# Fitting a nanobody to the strands and loops of PqqD

How do you grip a surface that is greasy in the middle and charged around the edges? Our site on PqqD, a pyrroloquinoline quinone biosynthesis protein from Calotrichaceae, poses just that problem. Its strands display aromatic and aliphatic side chains, flanked by arginines and aspartates that are costly to pull from water without a partner.

The target, possibly one domain of the protein: MFNSMINHNCPRLVKGARLFWDDVRQQKFLLFPEGALVLNNTSWDILQLCDGRHTVTDIVGILSAEYSHPNIEPDVLKLLNKITERGFLYYDPSSI

The starting nanobody: QVQLVESGGGLAKPGGSLRLSCVATGTIFDVILTGWYRQAPGKDRELVAEITSSGRTDYADSVKGRFTISRDDAKNAVYLQMSDLKSEDTAVYYCNIFRYPNPDDPGEAKMYWGQGTRVTVSS

The predicted pose of the binder on its target:
């Protein structure tokens, strides 16, 4: 699987993994059946866009604009790879 | 170790009611989120209802208005009142808890699951 193919795919959280906001402790999590990962704000924002309807390129563009920071792509790809290695992301082909 | 024991399942007729109970035993730390999931034969486990320590609730669309979740922290218990039961509610129901790990080791938090209680709604 080539890295260039992932930019045209739409990441989606697998069934059983979901985002959760703990308003008591102001803490962001990725929940899954065996536990949870603590998320920082950047990871939270990336994963909120992993709904199978945004390409990786879309996610980079949206967050680059929101943060007013160029070159956010390496950070997005690094997080997506980390979450994918944990088995929590699936990549849909782009719908045309 | 934390153990969760569900009870209150059984056979019901359509339009009937059941009340599920889940009691946690063992060492309990901060319980942040607790809830009920269900799994019908041949299907994935799905969230039914959940309640946070602040009392915020969330329900699957298929059960809104028919099921009510509640918790009793003094008894380490969570309840699911099921009303207007339908055949599609037939499943094994599992309770779970989510708690923080030791504050000095903030890594991965852990989910604990019960063994399940069977609910059958026969038409």
């Amino acid at each position: 699987m080539f890295n260039s193919m992932i930019n045209h795919n739409c990441p989606r959280l697998v069934k059983g993994a979901r985002l959760f906001w703990d308003d008591v402790r102001q803490q962001k999590f990725l929940l899954f059946p065996e536990g949870a990962l603590v998320l920082n704000n950047t990871s939270w924002d990336i994963l909120q866009l992993c709904d199978g309807r945004h390409t990786v390129t879309d996610i980079v563009g949206i967050l680059s604009a929101e943060y007013s920071h160029p070159n956010i792509e390496p950070d997005v790809l690094k997080l997506l790879n980390k979450i994918t290695e944990r088995g929590f992301l699936y990549y849909d082909p782009s719908s045309i | 170790q934390v153990q969760l024991v569900e009870s209150g399942g059984g056979l019901a007729k359509p339009g009937g009611s059941l009340r599920l109970s889940c009691v946690a035993t063992g060492t309990i730390f901060d319980v942040i989120l607790t809830g009920w999931y269900r799994q019908a034969p041949g299907k994935d486990r799905e969230l039914v209802a959940e309640i946070t320590s602040s009392g915020r609730t969330d329900y699957a669309d298929s059960v809104k208005g028919r099921f009510t979740i509640s918790r009793d922290d003094a008894k380490n218990a969570v309840y699911l009142q099921m009303s207007d039961l339908k055949s599609e509610d037939t499943a094994v129901y599992y309770c779970n808890i989510f708690r923080y790990p030791n504050p000095d080791d903030p890594g991965e938090a852990k989910m604990y699951w019960g063994q399940g209680t069977r609910v059958t709604v026969s038409s």

Nothing here has been assayed: the structures and all effects on binding are a model's predictions. Residues are numbered sequentially along each chain, with no antibody scheme.

At the start, the binder's CDR1 and CDR2 meet the target from Arg18 to Arg25, while CDR3 lies mainly across Phe29 to Leu37. Each step compares a variant with the parent sequence, meaning the best design so far, and only an improvement replaces that parent.

## 1. L33Y

For the L33Y variant, predicted binding deteriorates. The binder's Leu33, in CDR1, rests against target Phe20, and with tyrosine the model cannot place the binder reliably. The ring or its hydroxyl may fit poorly there.

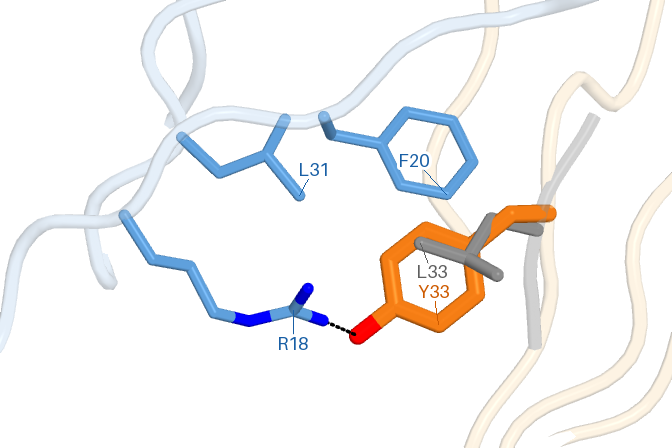
L33Y near target Arg18, Phe20 and Leu31, with the old side chain gray, the new one orange and target residues blue. These views use one predicted model apiece and draw its polar contacts as dashes; the discussion ignores those that don't recur across predictions.

## 2. F98W/M111F

Now the change is F98W/M111F, and the predicted hold is looser. In the parent's CDR3, Phe98 touches target Phe29, Leu31 and Ala36, while Met111 lies along Leu31 and the Pro33 to Gly35 loop. The variant has no dependable pose. Crowding is plausible, from either mutation.

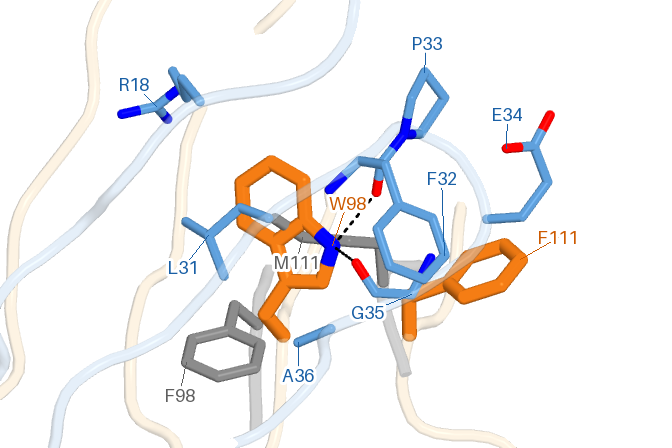
F98W/M111F beside target Arg18 and Leu31 through Ala36.

## 3. L33F/S54T

Computed binding with L33F/S54T holds. The binder's Phe33 keeps target Phe20 and reaches Leu31, but Thr54 in CDR2 drops serine's hydrogen bond to target Asp23. Salt bridges to target Lys15 and Arg86 also go, so gains and losses may cancel.

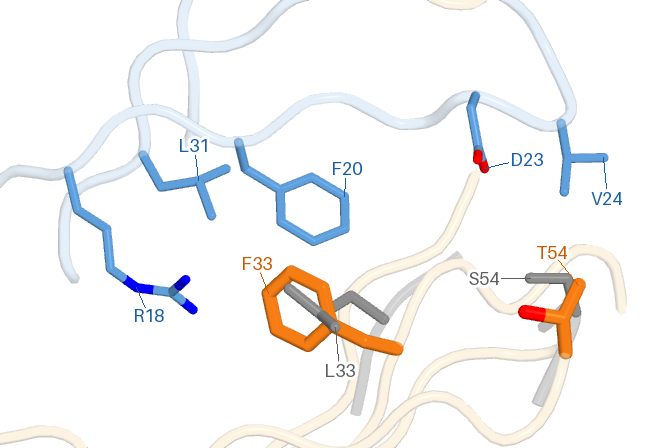
L33F/S54T with target Phe20, Asp23, Val24 and Leu31.

## 4. E50D/S54G

The E50D/S54G variant, set against the parent sequence, is predicted to be an equivalent binder. In CDR2, the shorter Asp50 still pairs with target Arg18. Gly54 gives up the hydrogen bond to target Asp23, which suggests that this bond is dispensable.

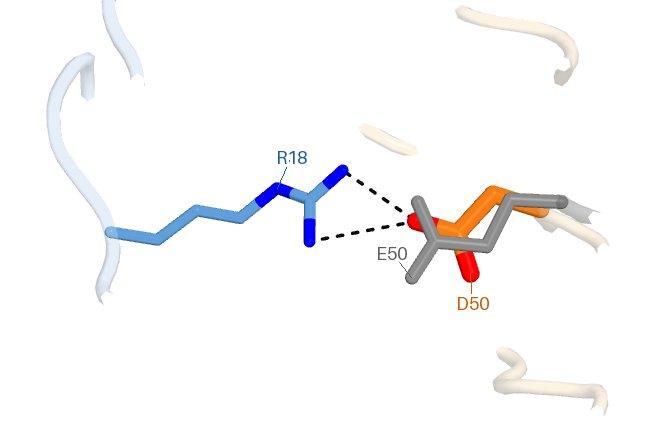
E50D beside target Arg18.

## 5. R56S/P106V

With R56S/P106V in place, the modelled binder appears to underperform its parent. Its Arg56, in CDR2, had bonded to the backbone of target Trp21 and paired with Asp23, whereas Pro106 in CDR3 only grazed Val38. No reliable pose emerges, but losing arginine's reach and charge seems the likelier cause.

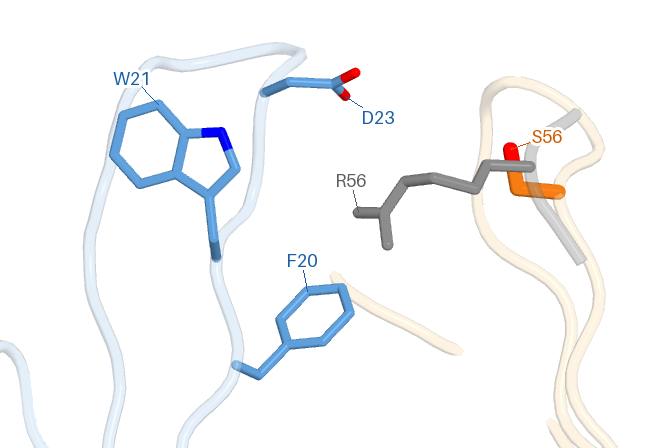
R56S near target Phe20, Trp21 and Asp23.

## 6. L33F

For L33F alone, predicted binding stays about the same. Phe33 again adds target Leu31, while the salt bridges to Lys15 and Arg86 and a backbone bond to Ala36 disappear. Since a plain ring is tolerated, tyrosine's trouble in step 1 probably lies in its hydroxyl.

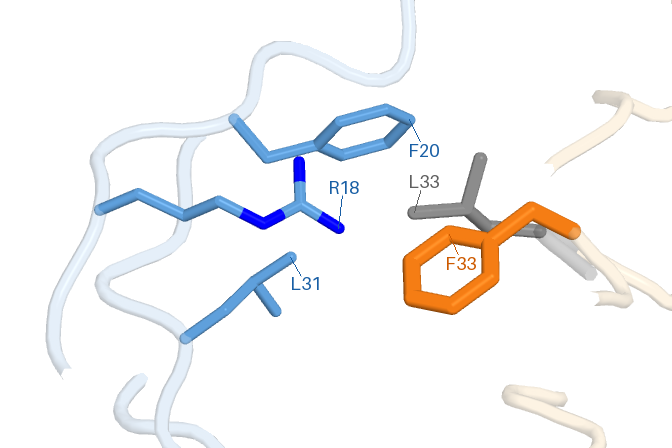
L33F among target Arg18, Phe20 and Leu31.

## 7. I32D/L33V

Make the change I32D/L33V, and the computed hold is far looser. These CDR1 residues had touched target Asp22 and Phe20, respectively, and the variant cannot be placed with confidence. Asp32 might repel Asp22, though the smaller Val33 could also contribute.

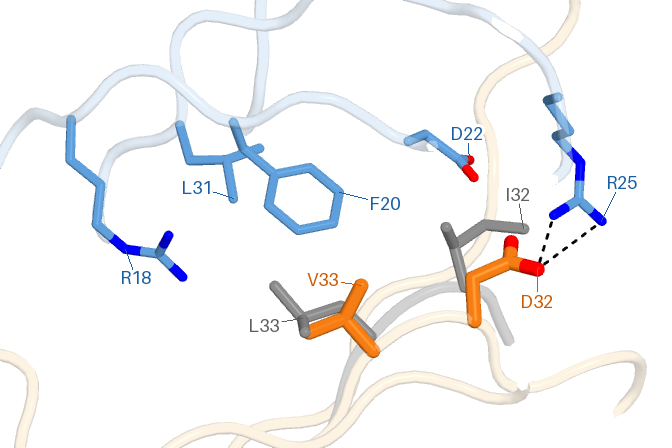
I32D/L33V near target Phe20, Asp22 and Arg25.

## 8. I32L/Y100R

Binding with I32L/Y100R is expected to hold. Leu32 spreads from target Asp22 onto Phe20 and Phe29. In CDR3, Tyr100 had lain against target Arg25, Gln27 and Phe29. Arg100 pairs with Asp22 but sits close to the positive Arg25, perhaps offsetting the gains.

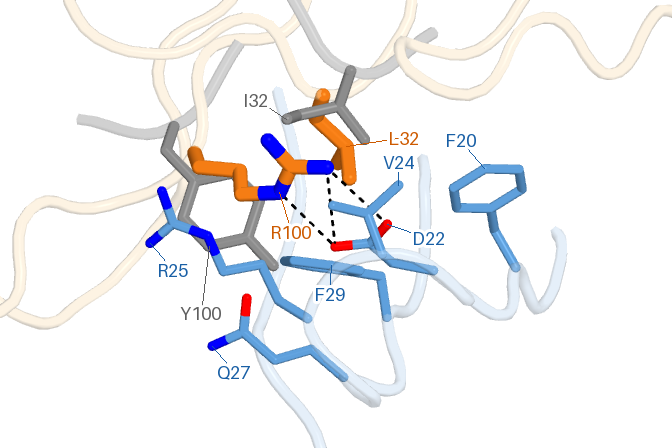
I32L/Y100R with target Phe20, Asp22, Arg25 and Phe29.

## 9. D30R/L33D

The D30R/L33D variant is a far weaker binder than its parent in the model, with no trustworthy pose. In CDR1, Arg30 reverses the charge that paired with target Arg25, and Asp33 puts a carboxylate where leucine covered Phe20. Either could be costly.

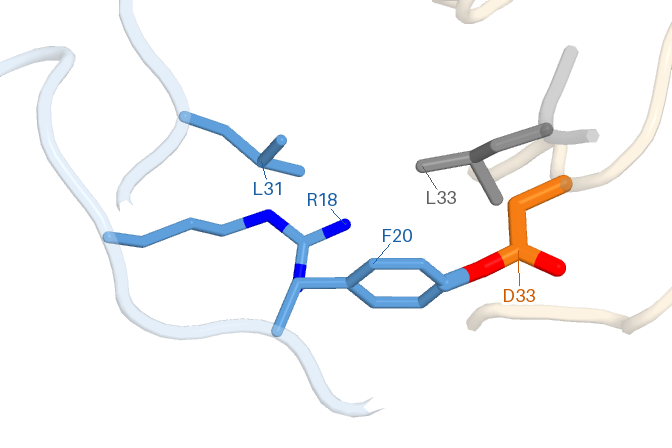
L33D near target Arg18, Phe20 and Leu31.

## 10. Y100I/G107T

With Y100I/G107T in place, the binder is predicted to outbind the parent sequence, and we carry both CDR3 mutations forward. Ile100 gives up tyrosine's packing and only brushes target Phe29, while Thr107, like glycine, grazes Val38. The binder's Ile32 gains target Arg25, but bonds to Lys15, Arg86 and Ala36 vanish. These contacts do not explain the improvement.

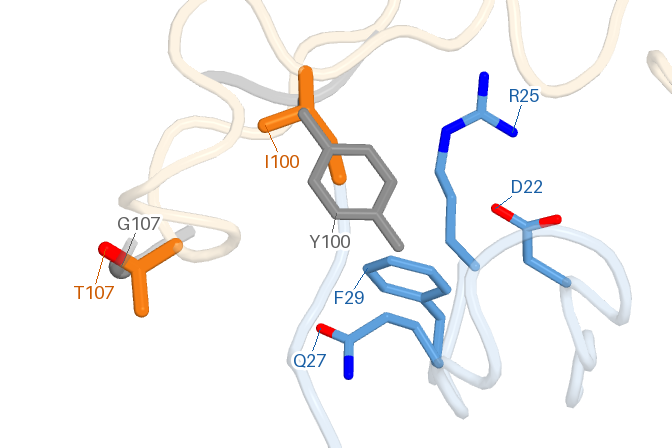
Y100I/G107T, with target Asp22, Arg25, Gln27 and Phe29.

## 11. I32H/M111Q

For the I32H/M111Q variant, predicted binding deteriorates sharply. Ile32 had nestled among target Phe20, Asp22 and Arg25, and Met111 against Leu31 and the Pro33 loop. Both replacements are more polar and may spoil that packing, though we have no dependable pose to inspect.

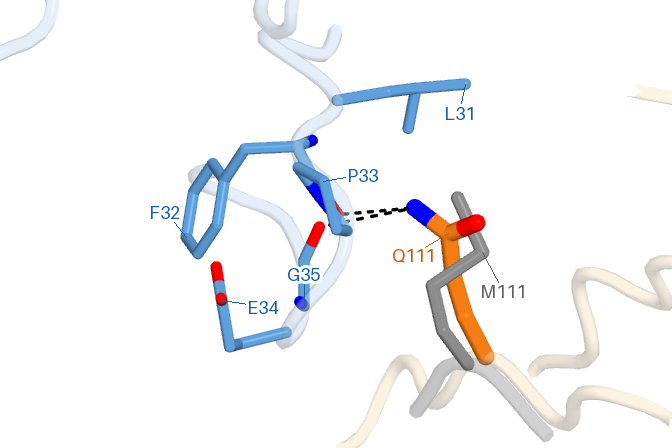
M111Q beside target Leu31 through Gly35.

## 12. S53L/S54R

Next comes S53L/S54R, and the modelled hold is looser. These CDR2 serines had hydrogen-bonded to target Arg25 and Asp23. Now Leu53 skims Val24 and Arg54 leans on it. Position 54 has tolerated change before, so suspicion falls on Leu53, without proof.

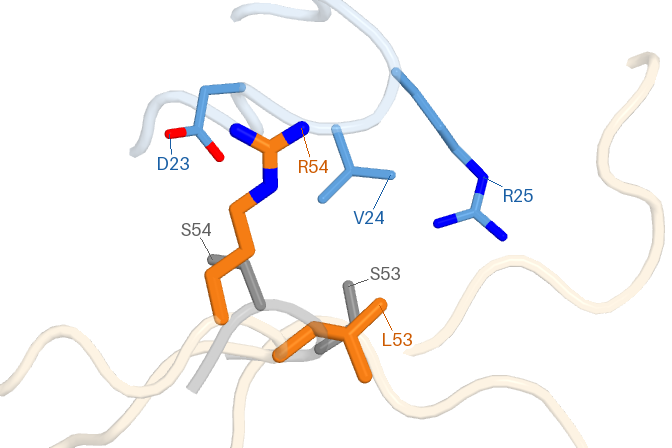
S53L/S54R near target Asp23, Val24 and Arg25.

## 13. D30N/R56S

Computed binding with D30N/R56S worsens. Binder residue 30 hardly reaches target Arg25 before or after, but Ser56 loses arginine's bonds to Trp21 and Asp23. As in step 5, the evidence points toward Arg56, although neither step isolates it.

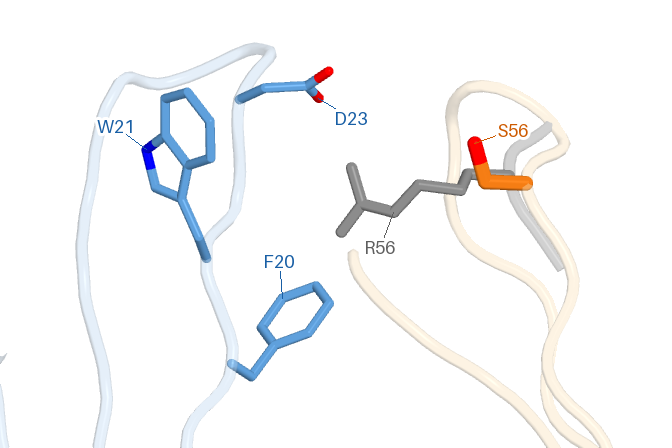
R56S with target Phe20, Trp21 and Asp23.

## 14. F98L

The F98L variant, set against the parent sequence, is a stronger predicted binder, and we keep it. Leu98 leaves target Phe20, Phe29 and Leu31, retains Ala36 and adds Gly35. Elsewhere, binder Thr107 forms a backbone hydrogen bond with target Val38, Val31's backbone bonds to Arg25, and Ile32 reaches Phe29. A smaller side chain may let its neighbours settle closer.

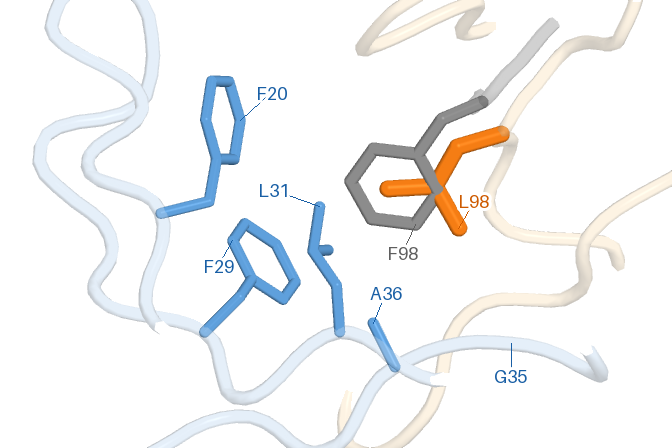
F98L among target Phe20, Phe29, Leu31, Gly35 and Ala36.

## 15. T52S

With T52S in place, the binder appears in the model to match its parent. Without threonine's methyl group, this CDR2 residue nearly loses touch with target Phe20, so that contact seems to matter little. Thr52 stays.

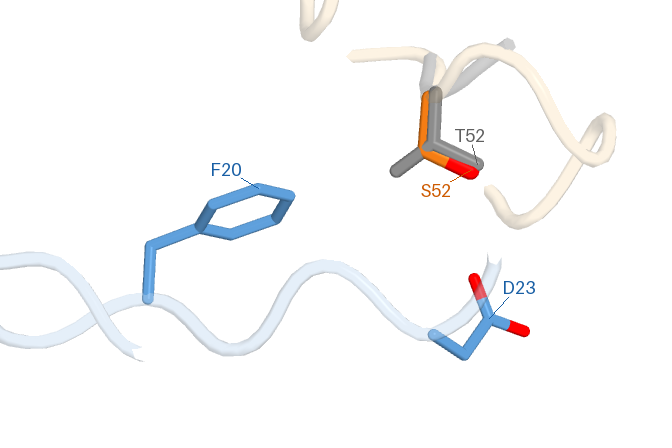
T52S beside target Phe20 and Asp23.

## 16. I100R/K110R

For the I100R/K110R variant, predicted binding improves, and both CDR3 mutations join the parent sequence. Ile100 had skimmed target Gln27, whereas Arg100 sits near the like-charged Arg25. Arg110, like lysine, only brushes Glu34 and Gly35. The contacts offer no explanation, and we cannot divide the credit.

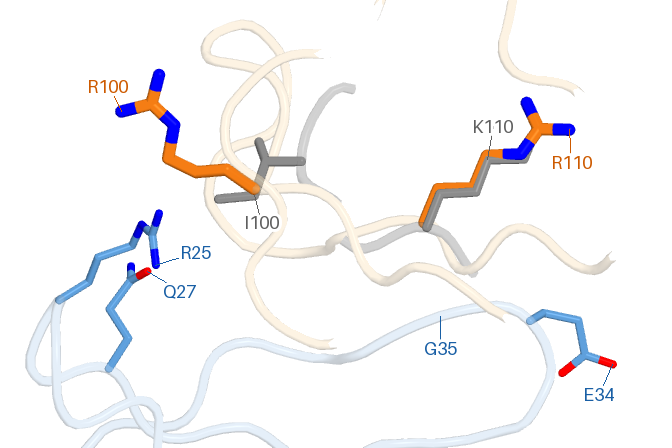
I100R/K110R with target Arg25, Gln27, Glu34 and Gly35.

## 17. M111H

The change is M111H, and the predicted hold is far looser. Met111 had lain against target Pro33 and Glu34, with a backbone hydrogen bond to Glu34. Histidine yields no reliable pose. A rigid, polar ring probably cannot follow this loop as flexible methionine does, which fits steps 2 and 11.

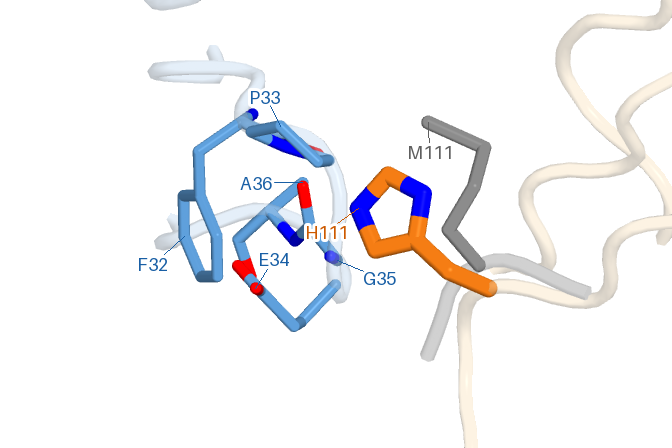
M111H, laid onto the earlier design's pose, beside target Phe32 through Ala36.

## 18. L33V/S54K

Modelled binding with L33V/S54K holds, so the parent stays. Val33 still covers target Phe20, and Lys54 trades the Asp23 hydrogen bond for contact with Val24. That suggests Asp32 was the main problem in step 7, although the parent has since changed.

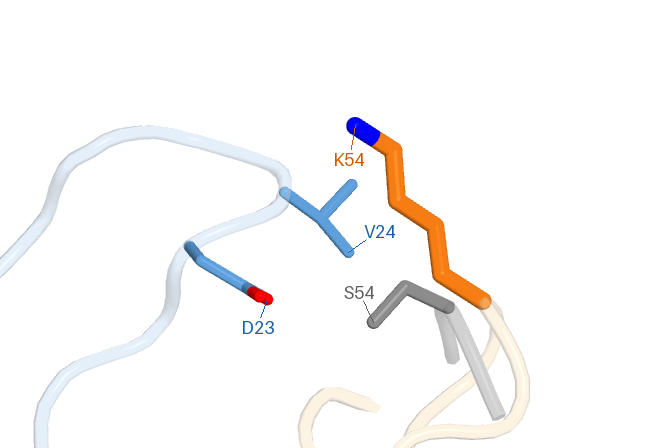
S54K near target Asp23 and Val24.

## What this target asks for

The best design comes from step 16. It carries F98L/Y100R/G107T/K110R and is predicted to bind far better than the start.

Its sequence: QVQLVESGGGLAKPGGSLRLSCVATGTIFDVILTGWYRQAPGKDRELVAEITSSGRTDYADSVKGRFTISRDDAKNAVYLQMSDLKSEDTAVYYCNILRRPNPDDPTEARMYWGQGTRVTVSS

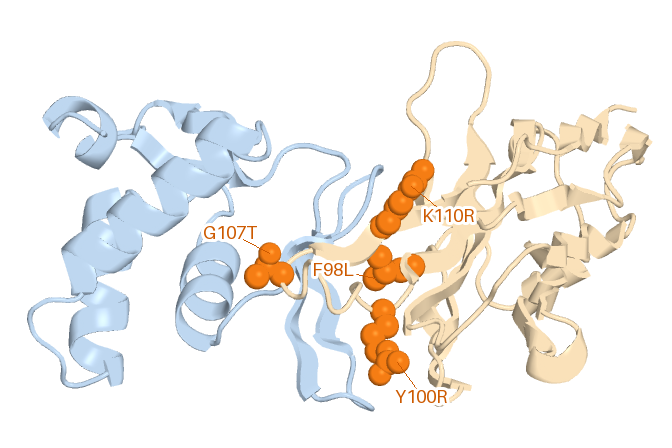
The whole final complex, with the target pale blue, the binder pale orange and side chains that differ from the start as orange spheres.

The predictions favor nonpolar binder residues over target Phe20: isoleucine or leucine at 32, and leucine, valine or phenylalanine at 33. In CDR3 they favor leucine over phenylalanine at 98 and methionine at 111, in a loop whose backbone bonds to target Glu34, Ala36 and Val38. Arg100, Thr107 and Arg110 accompany gains, but none is tested alone.

Around that core, the favored design keeps an acid at 50 for target Arg18, Ser53 for Arg25, and Arg56 for Trp21 and Asp23. Position 54 is more forgiving.

What should we avoid? The predictions argue most directly against Tyr33 and His111 in the binder. From paired mutations, they also warn against acids at 32 or 33, histidine at 32, extra bulk at 53 or 98, and trimming Arg56 to serine.